Side-chain replacements in a minibinder against a DUF7448 domain-containing protein

The target was a DUF7448 domain-containing protein with the sequence: MRIKEINDYYILFDNGGILTYSHEQDCCENNYADFKAIDDIAKACEFNEFLIFEEVAGSGFRFGNVGKMVFVPCYSEQNGYYSSMIEIIYNGERVTWVECELIEYD

The starting minibinder had the sequence: RPSAARRLRRMAPFVDRVLRAVAEGDEDFARLVREAEDPEAIVALVRDPRYDRLLRAYARREGLSEDKVEDIRQLFRFYVRLYEELQAERRAAQ

In silico complex, binder last:
Amino acid sequence: MRIKEINDYYILFDNGGILTYSHEQDCCENNYADFKAIDDIAKACEFNEFLIFEEVAGSGFRFGNVGKMVFVPCYSEQNGYYSSMIEIIYNGERVTWVECELIEYD
Amino acid sequence: RPSAARRLRRMAPFVDRVLRAVAEGDEDFARLVREAEDPEAIVALVRDPRYDRLLRAYARREGLSEDKVEDIRQLFRFYVRLYEELQAERRAAQ
């Protein structure tokens, strides 16, 4: 399968598979996976349907196949007093938690 | 890291939600919030003289601590700063 579409909120595969993130926001933190960061690289890749997902704590996550992994950076924009965690969701199921890279303002 | 434009877009849903809640105390302000469709309009609302008064009234209605109110202020200052960064980038690209 190949990536069909990437936007801020999801990656859509040509077989209908969808990769997203989820975060239950408290107040004043903005936690997300930056799928657009990999747009050019990821669209050049072909994967088998059995994706592996791996957290890179404090940075993001990897997905793909053995020997063919793509890194997605994840960020938490906040003042330092909120959770920096998100869930990575593939086809409606949580596949990993991620501690995002902190972008602390002020 | 994402560009200023993309970061503003990612913050917009939360900023809009807070502004709508803040605006419950003033129908004219609430109309302006509903009509705001871009970062420039949102920044104008944050700079509006009514905003701080309405934010304090919202905090009183919801029982928000002073720390939470300050967190909201910091978020909006950061939104404005990102908007200013975006404008500076656009000027430099001309």

All structures and binding changes came from computational assessment of predicted interfaces, and none was measured.

According to the structural model, the paired binder replacements Arg6Gln and Arg10Glu greatly decreased binding. Both arginines, in helix 1, had formed salt bridges with target Asp8. Arg6 had also paired with target Asp34, while Arg10 had lain against target Tyr32 and hydrogen-bonded to target Tyr21 and the backbone of Asp8 and Ala33. The mutant could not be placed reliably, probably because this acidic patch favored positive charge, although the two effects were not separated.

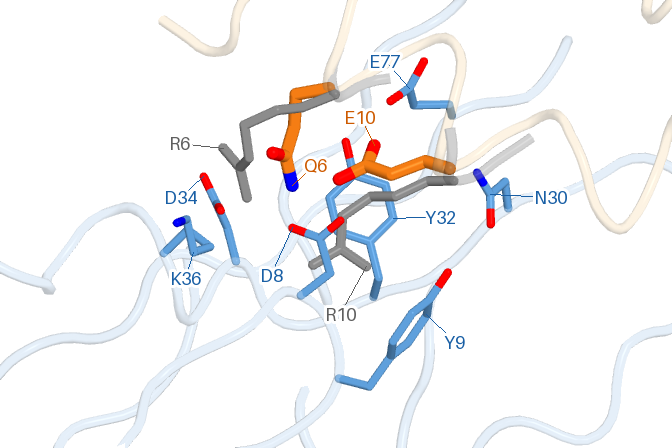
Arg6Gln and Arg10Glu overlaid on the earlier pose, with old side chains in gray, new ones in orange, and target residues including Asp8, Tyr32 and Asp34 in blue. Only one of the repeated predictions is pictured each time, with dashes for its possible hydrogen bonds; a bond that most other predictions lack is treated as absent in the text.

Were Asp71Phe adopted, the target would be expected to be held far more weakly. In helix 5, Asp71 had touched target Cys28 and Tyr82 and hydrogen-bonded to target Asn79 and Tyr82. Phenylalanine gave no dependable binding geometry, suggesting that a bulky ring without polar atoms suited this site poorly.

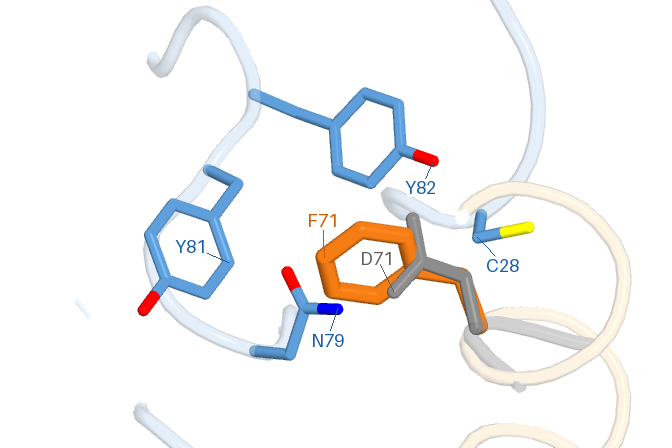
Asp71Phe overlaid on the earlier pose, near target Cys28, Asn79, Tyr81 and Tyr82.

When introduced together, Pro2Met and Leu75Met had no appreciable effect on predicted binding. In the binder's N-terminal loop, Met2 kept proline's contacts with target Tyr32 and Tyr75 and added Asp34. In helix 5, Met75 rested on target Tyr105, which leucine had only grazed. Losses elsewhere may have offset these gains, as binder Arg1 no longer packed against target Tyr75 and Ile103, nor binder Arg7 against target Glu77.

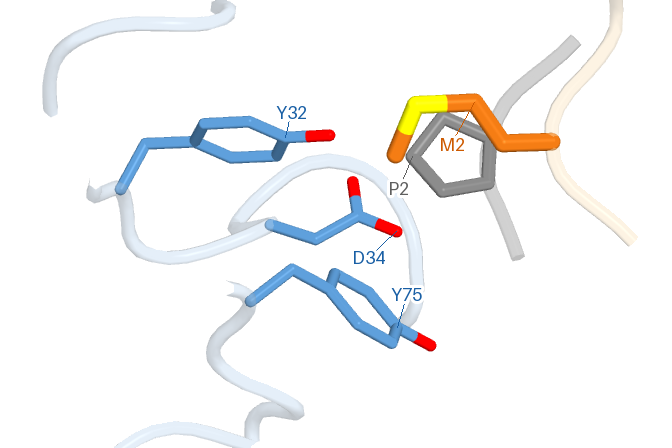
Pro2Met beside target Tyr32, Asp34 and Tyr75.

For the Arg17Ala mutant, computed affinity stayed about level. Shortening this helix 1 side chain removed its hydrogen bond to target Gln25 and left no persistent contact, so that bond appeared dispensable. The starting design remained the incumbent, the best design so far.

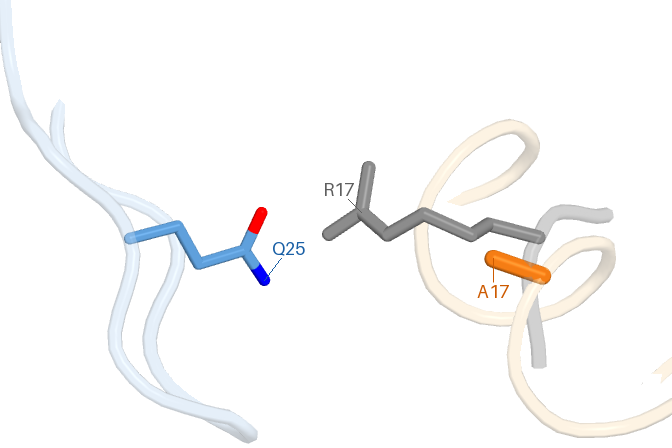
Arg17Ala beside target Gln25.

Relative to the incumbent, Asp71His made the modelled interaction stronger. Histidine preserved the packing against target Cys28 and Tyr82 and the hydrogen bond to Tyr82, and newly reached target Tyr81. The bond to target Asn79 was absent in this model, as were the contacts of binder Phe14 with target Cys28 and binder Arg17 with target Gln25. Unlike phenylalanine, the compact imidazole ring apparently added packing surface while still supplying a polar partner. The replacement was carried forward.

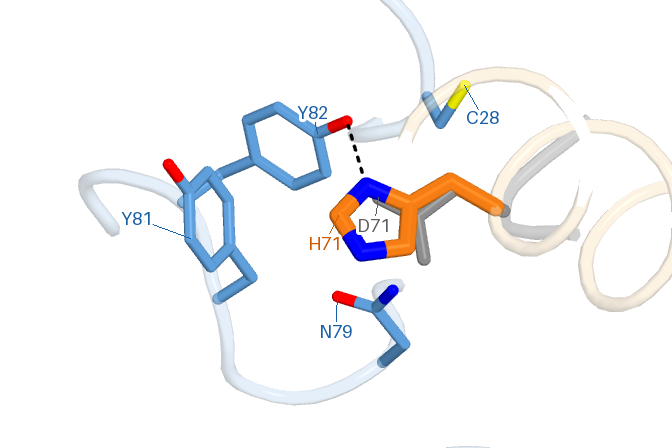
Asp71His among target Cys28, Asn79, Tyr81 and Tyr82.

Pro2Met was next considered alone, and it lowered predicted affinity relative to the His71 incumbent. Methionine again added target Asp34 to the contacts with Tyr32 and Tyr75. Neighboring binder Arg1 again lost its packing against target Tyr75 and Ile103, this time along with its backbone hydrogen bond to Tyr75, and contacts gained along helix 1 did not compensate. The rigid proline may have helped to position the binder's N terminus.

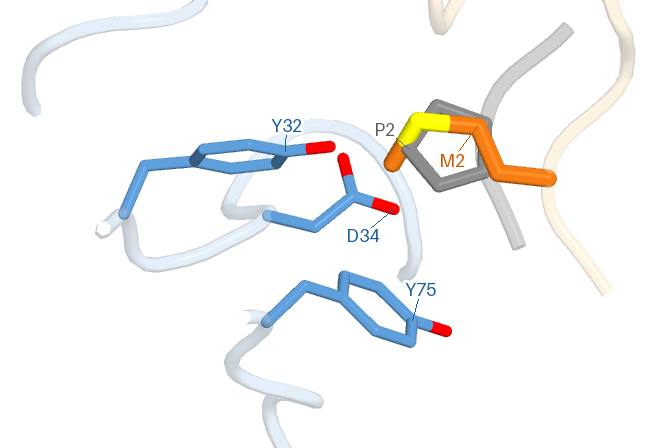
Pro2Met in the His71 background, with target Tyr32, Asp34 and Tyr75.

According to the model, Arg6Tyr combined with Arg10Asp sharply decreased binding. The arginine salt bridges to target Asp8 and Asp34 were no longer possible, and no credible complex emerged. As with the earlier pair, a neutral and an acidic residue had replaced two cations, so lost attraction and added repulsion were plausible causes.

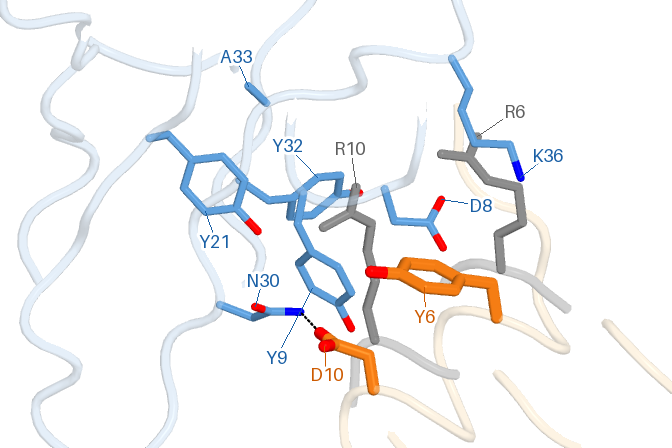
Arg6Tyr and Arg10Asp with target residues including Asp8, Tyr21, Tyr32 and Lys36.

Had Arg7Tyr been adopted, the target would have been held much more weakly, according to the prediction. From helix 1, Arg7 had lain against target Glu77 and formed a salt bridge with it. Tyrosine could offer packing but no positive charge, and the binder's placement became uncertain, suggesting that the ion pair was an important anchor.

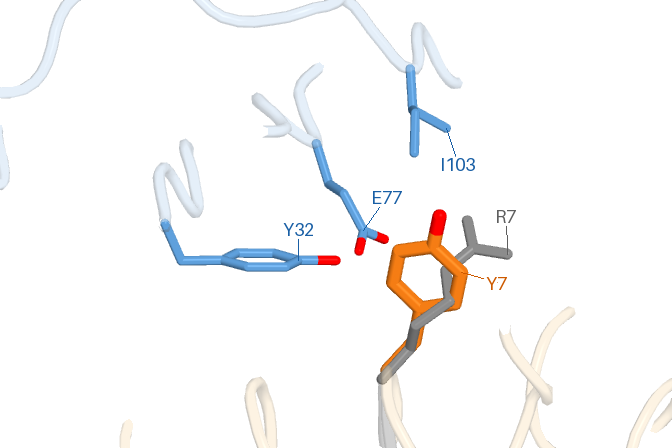
Arg7Tyr overlaid on the earlier pose, near target Tyr32, Glu77 and Ile103.

When introduced into the incumbent, His71Tyr severely impaired predicted binding. Histidine had fitted against target Cys28, Tyr81 and Tyr82, whereas tyrosine yielded no trustworthy arrangement. Because tyrosine fared as poorly as phenylalanine despite its hydroxyl group, the site probably limited side-chain size or required polar atoms closer to the backbone.

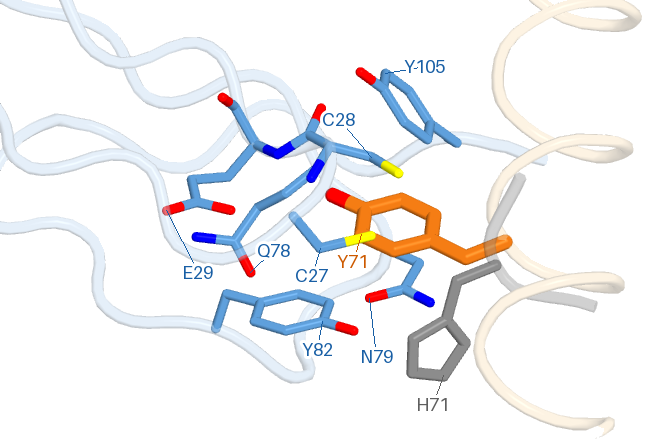
His71Tyr with target residues including Cys28, Asn79 and Tyr82.

For the Ile72Val mutant, modelled affinity was essentially level with the incumbent. Both side chains at this helix 5 position merely brushed target Cys27 and Cys28, so shortening it by a carbon changed little at the interface. Isoleucine was retained.

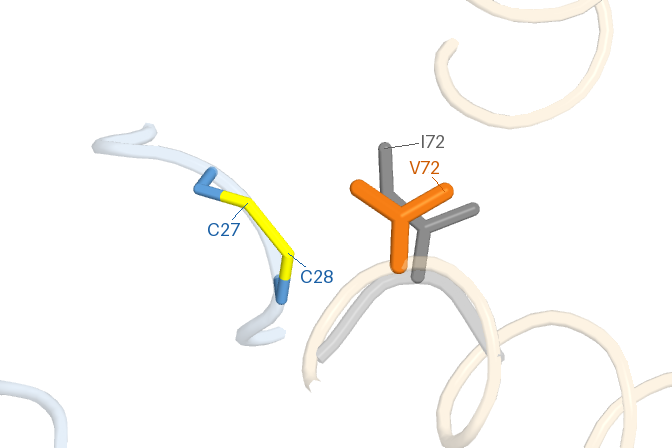
Ile72Val near target Cys27 and Cys28.

Relative to the incumbent, Pro2His made the predicted interaction far weaker. Histidine kept the contact with target Tyr75 but lost Tyr32, and binder Arg1 gave up its interactions with target Tyr75 and Ile103. Binder Arg9 also came close to the similarly charged target Lys36. Every mutant lacking Pro2 had disturbed Arg1, supporting the inference that proline organized this loop.

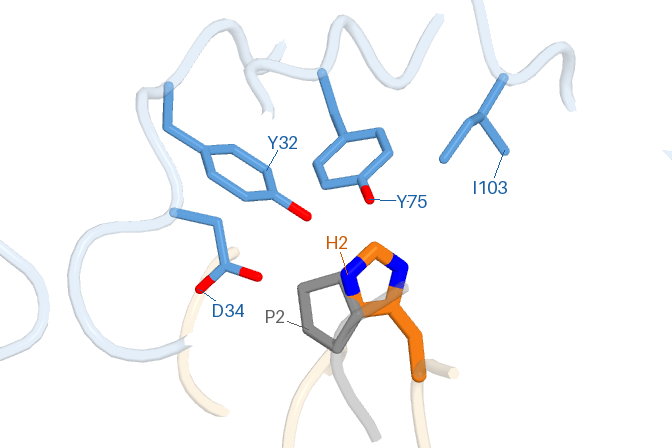
Pro2His with target Tyr32, Asp34, Tyr75 and Ile103.

In the case of Arg10Asn, computed affinity was lowered. Asparagine still touched target Tyr32 but lost the salt bridge to target Asp8 and the hydrogen bonds to Tyr21 and the target backbone. Binder Arg6 gained contacts with target Asp8 while leaving Asp34 and Lys36. This single replacement showed that Arg10 mattered in its own right, presumably through its reach, charge and hydrogen-bond donors.

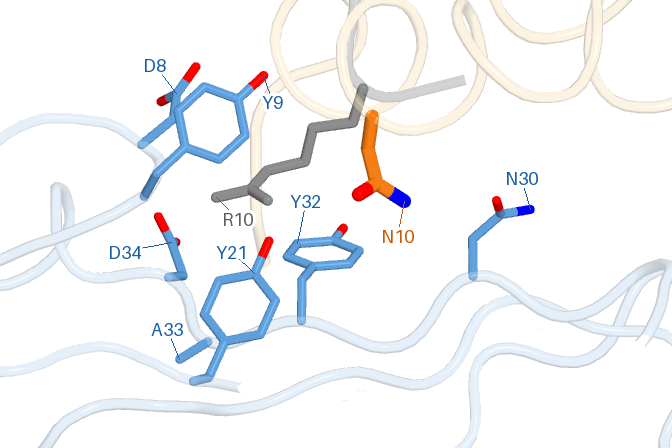
Arg10Asn with target residues including Asp8, Tyr21, Tyr32 and Ala33.

According to the structural model, Leu32Ile together with Phe78His increased binding. In helix 5, Phe78 had packed against target Glu77 and Tyr105; histidine kept the Tyr105 contact and hydrogen-bonded to Glu77. Binder position 32, in helix 2, had no lasting target contact before or after. Helix 1 gained contacts with target Gln25, Cys28 and Asn30, while binder Pro2 left target Tyr32 and binder Arg6 lost its bridge to target Asp8. A polar ring beside a carboxylate offered a plausible explanation, but neither replacement was tested alone. Both were carried forward.

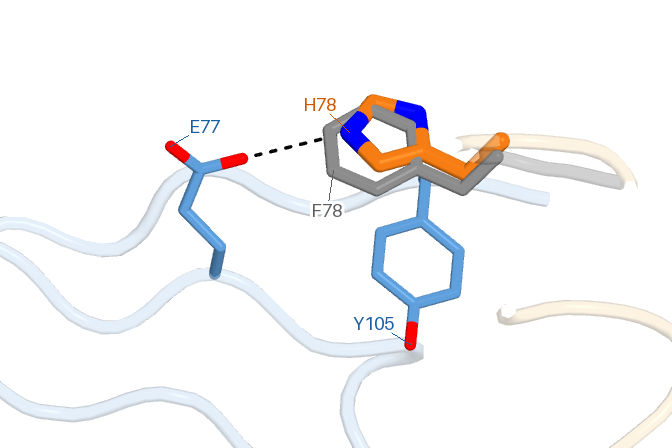
Phe78His beside target Glu77 and Tyr105.

Were Ala21Phe adopted, the target would be expected to be held about equally tightly. Neither residue at this helix 1 position engaged the target consistently. Contacts lapsed elsewhere without evident cost, including a hydrogen bond that binder His71 made to target Asn79 in the new incumbent. Alanine was kept.

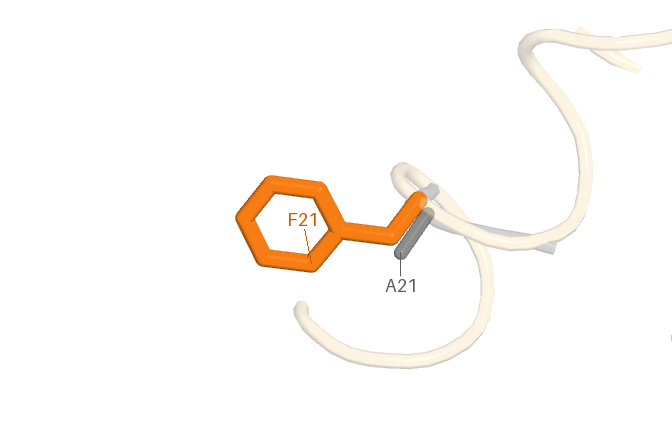
Ala21Phe, with no target residue near enough to be shown.

When introduced together into helix 1, Arg7Pro and Phe14Trp strongly impaired modelled binding. Proline lost the salt bridge to target Glu77 and only skimmed the surface. Tryptophan retained phenylalanine's contacts with target Gln25, Cys27 and Cys28 and added a hydrogen bond to the Cys27 backbone. The binder shifted, however, and its Arg1 lost a salt bridge to target Glu101. Removal of Arg7 was the likelier cause, given Arg7Tyr and proline's tendency to disrupt helices, but the effect of tryptophan remained unresolved.

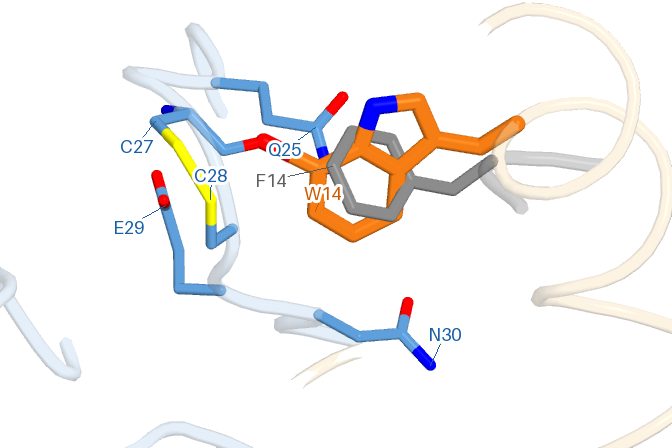
Phe14Trp with target residues including Gln25, Cys27 and Cys28.

For the Gln74Leu mutant, predicted affinity fell. Leucine maintained the packing of this helix 5 position against target Tyr105 but could not reproduce glutamine's hydrogen bond to target Asn79. Binder His71 also lost its bond to Asn79. Since that second loss had been tolerated with Ala21Phe, the missing glutamine amide was the more probable explanation.

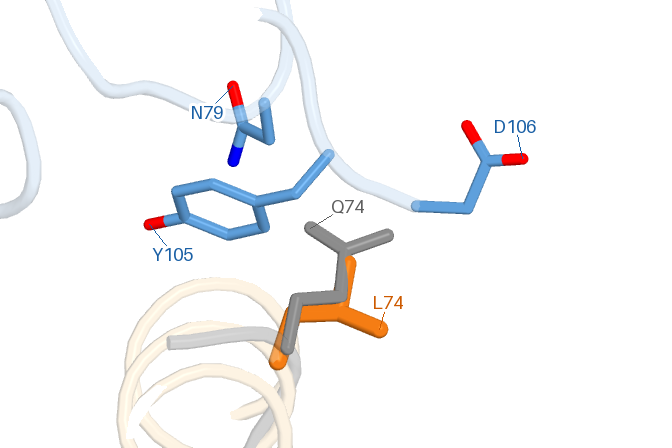
Gln74Leu near target Asn79, Tyr105 and Asp106.

Relative to the incumbent, Arg9Glu made the computed interaction neither clearly stronger nor weaker. The reversal in helix 1 exchanged a salt bridge with target Asp8 for a close approach of two negative charges. Binder Arg6 regained its own bridge to Asp8, which may have compensated. Arg9 thus seemed less important than Arg7 or Arg10, although it was retained.

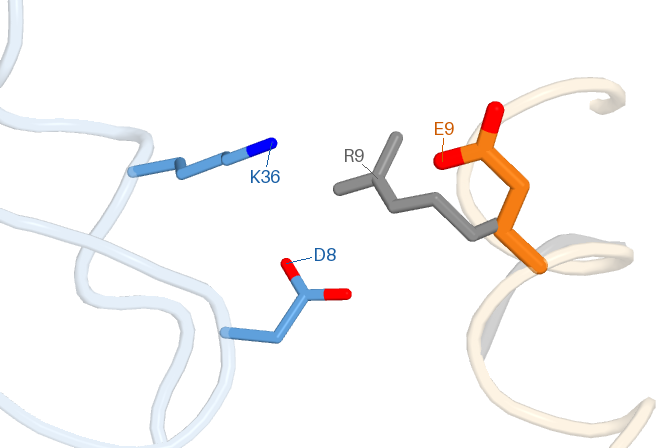
Arg9Glu near target Asp8 and Lys36.

With Leu75Phe, predicted affinity was raised above that of the incumbent. Leucine in helix 5 had by then rested on target Tyr105, whereas phenylalanine lay against target Cys28 and Glu29. Binder Pro2 gained contacts with target Tyr32 and Asp34, and binder Arg6 paired with target Asp8, while helix 1 lost hydrogen bonds to target Gln25 and Asn30. The broad ring may have filled space that leucine, and methionine in the earlier double mutant, had left open. The replacement was kept.

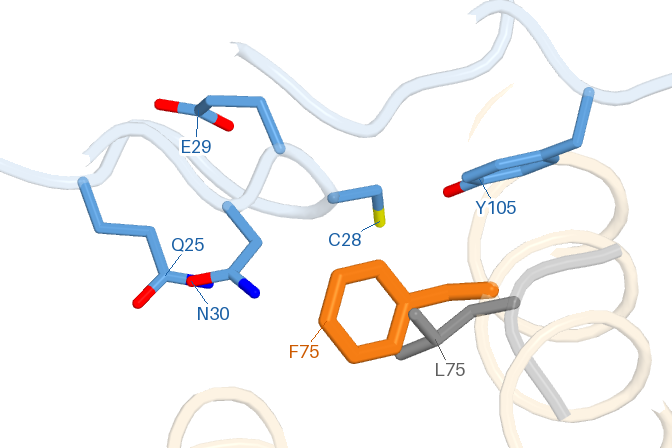
Leu75Phe with target residues including Cys28, Glu29 and Tyr105.

The best design overall combined Leu32Ile, Asp71His, Leu75Phe and Phe78His. It had a confidently modelled interface and was predicted to bind far better than the starting design. Its sequence was: RPSAARRLRRMAPFVDRVLRAVAEGDEDFARIVREAEDPEAIVALVRDPRYDRLLRAYARREGLSEDKVEHIRQFFRHYVRLYEELQAERRAAQ

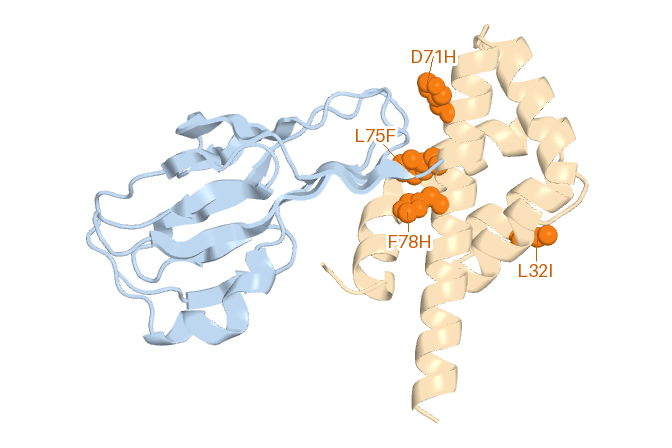
The final complex, with the target in pale blue, the binder in pale orange and the side chains that differ from the start as orange spheres.

The predictions favored a binder that met the target's acidic residues with long cationic side chains, especially Arg7 at target Glu77 and Arg10 at target Asp8. Binder Arg6 bridged target Asp8 and Asp34, but was never replaced alone. Proline was preferred at binder position 2, apparently to seat Arg1 against target Tyr75 and Ile103. Binder Phe14 covered target Gln25, Cys27 and Cys28, though its importance was not isolated.

Along helix 5, the predictions favored a compact polar ring at position 71 against target Tyr81 and Tyr82, an amide at 74 for target Asn79, and phenylalanine at 75 against target Cys28 and Glu29. Histidine at 78, beside target Glu77 and Tyr105, was favored in combination with binder Ile32. The replacements tried at binder positions 9, 17, 21 and 72 made little difference. The changes to avoid, on these predictions, were removing the arginines at 7 or 10, replacing Pro2, putting a six-membered aromatic ring at 71, and exchanging the amide at 74 for a purely hydrophobic side chain.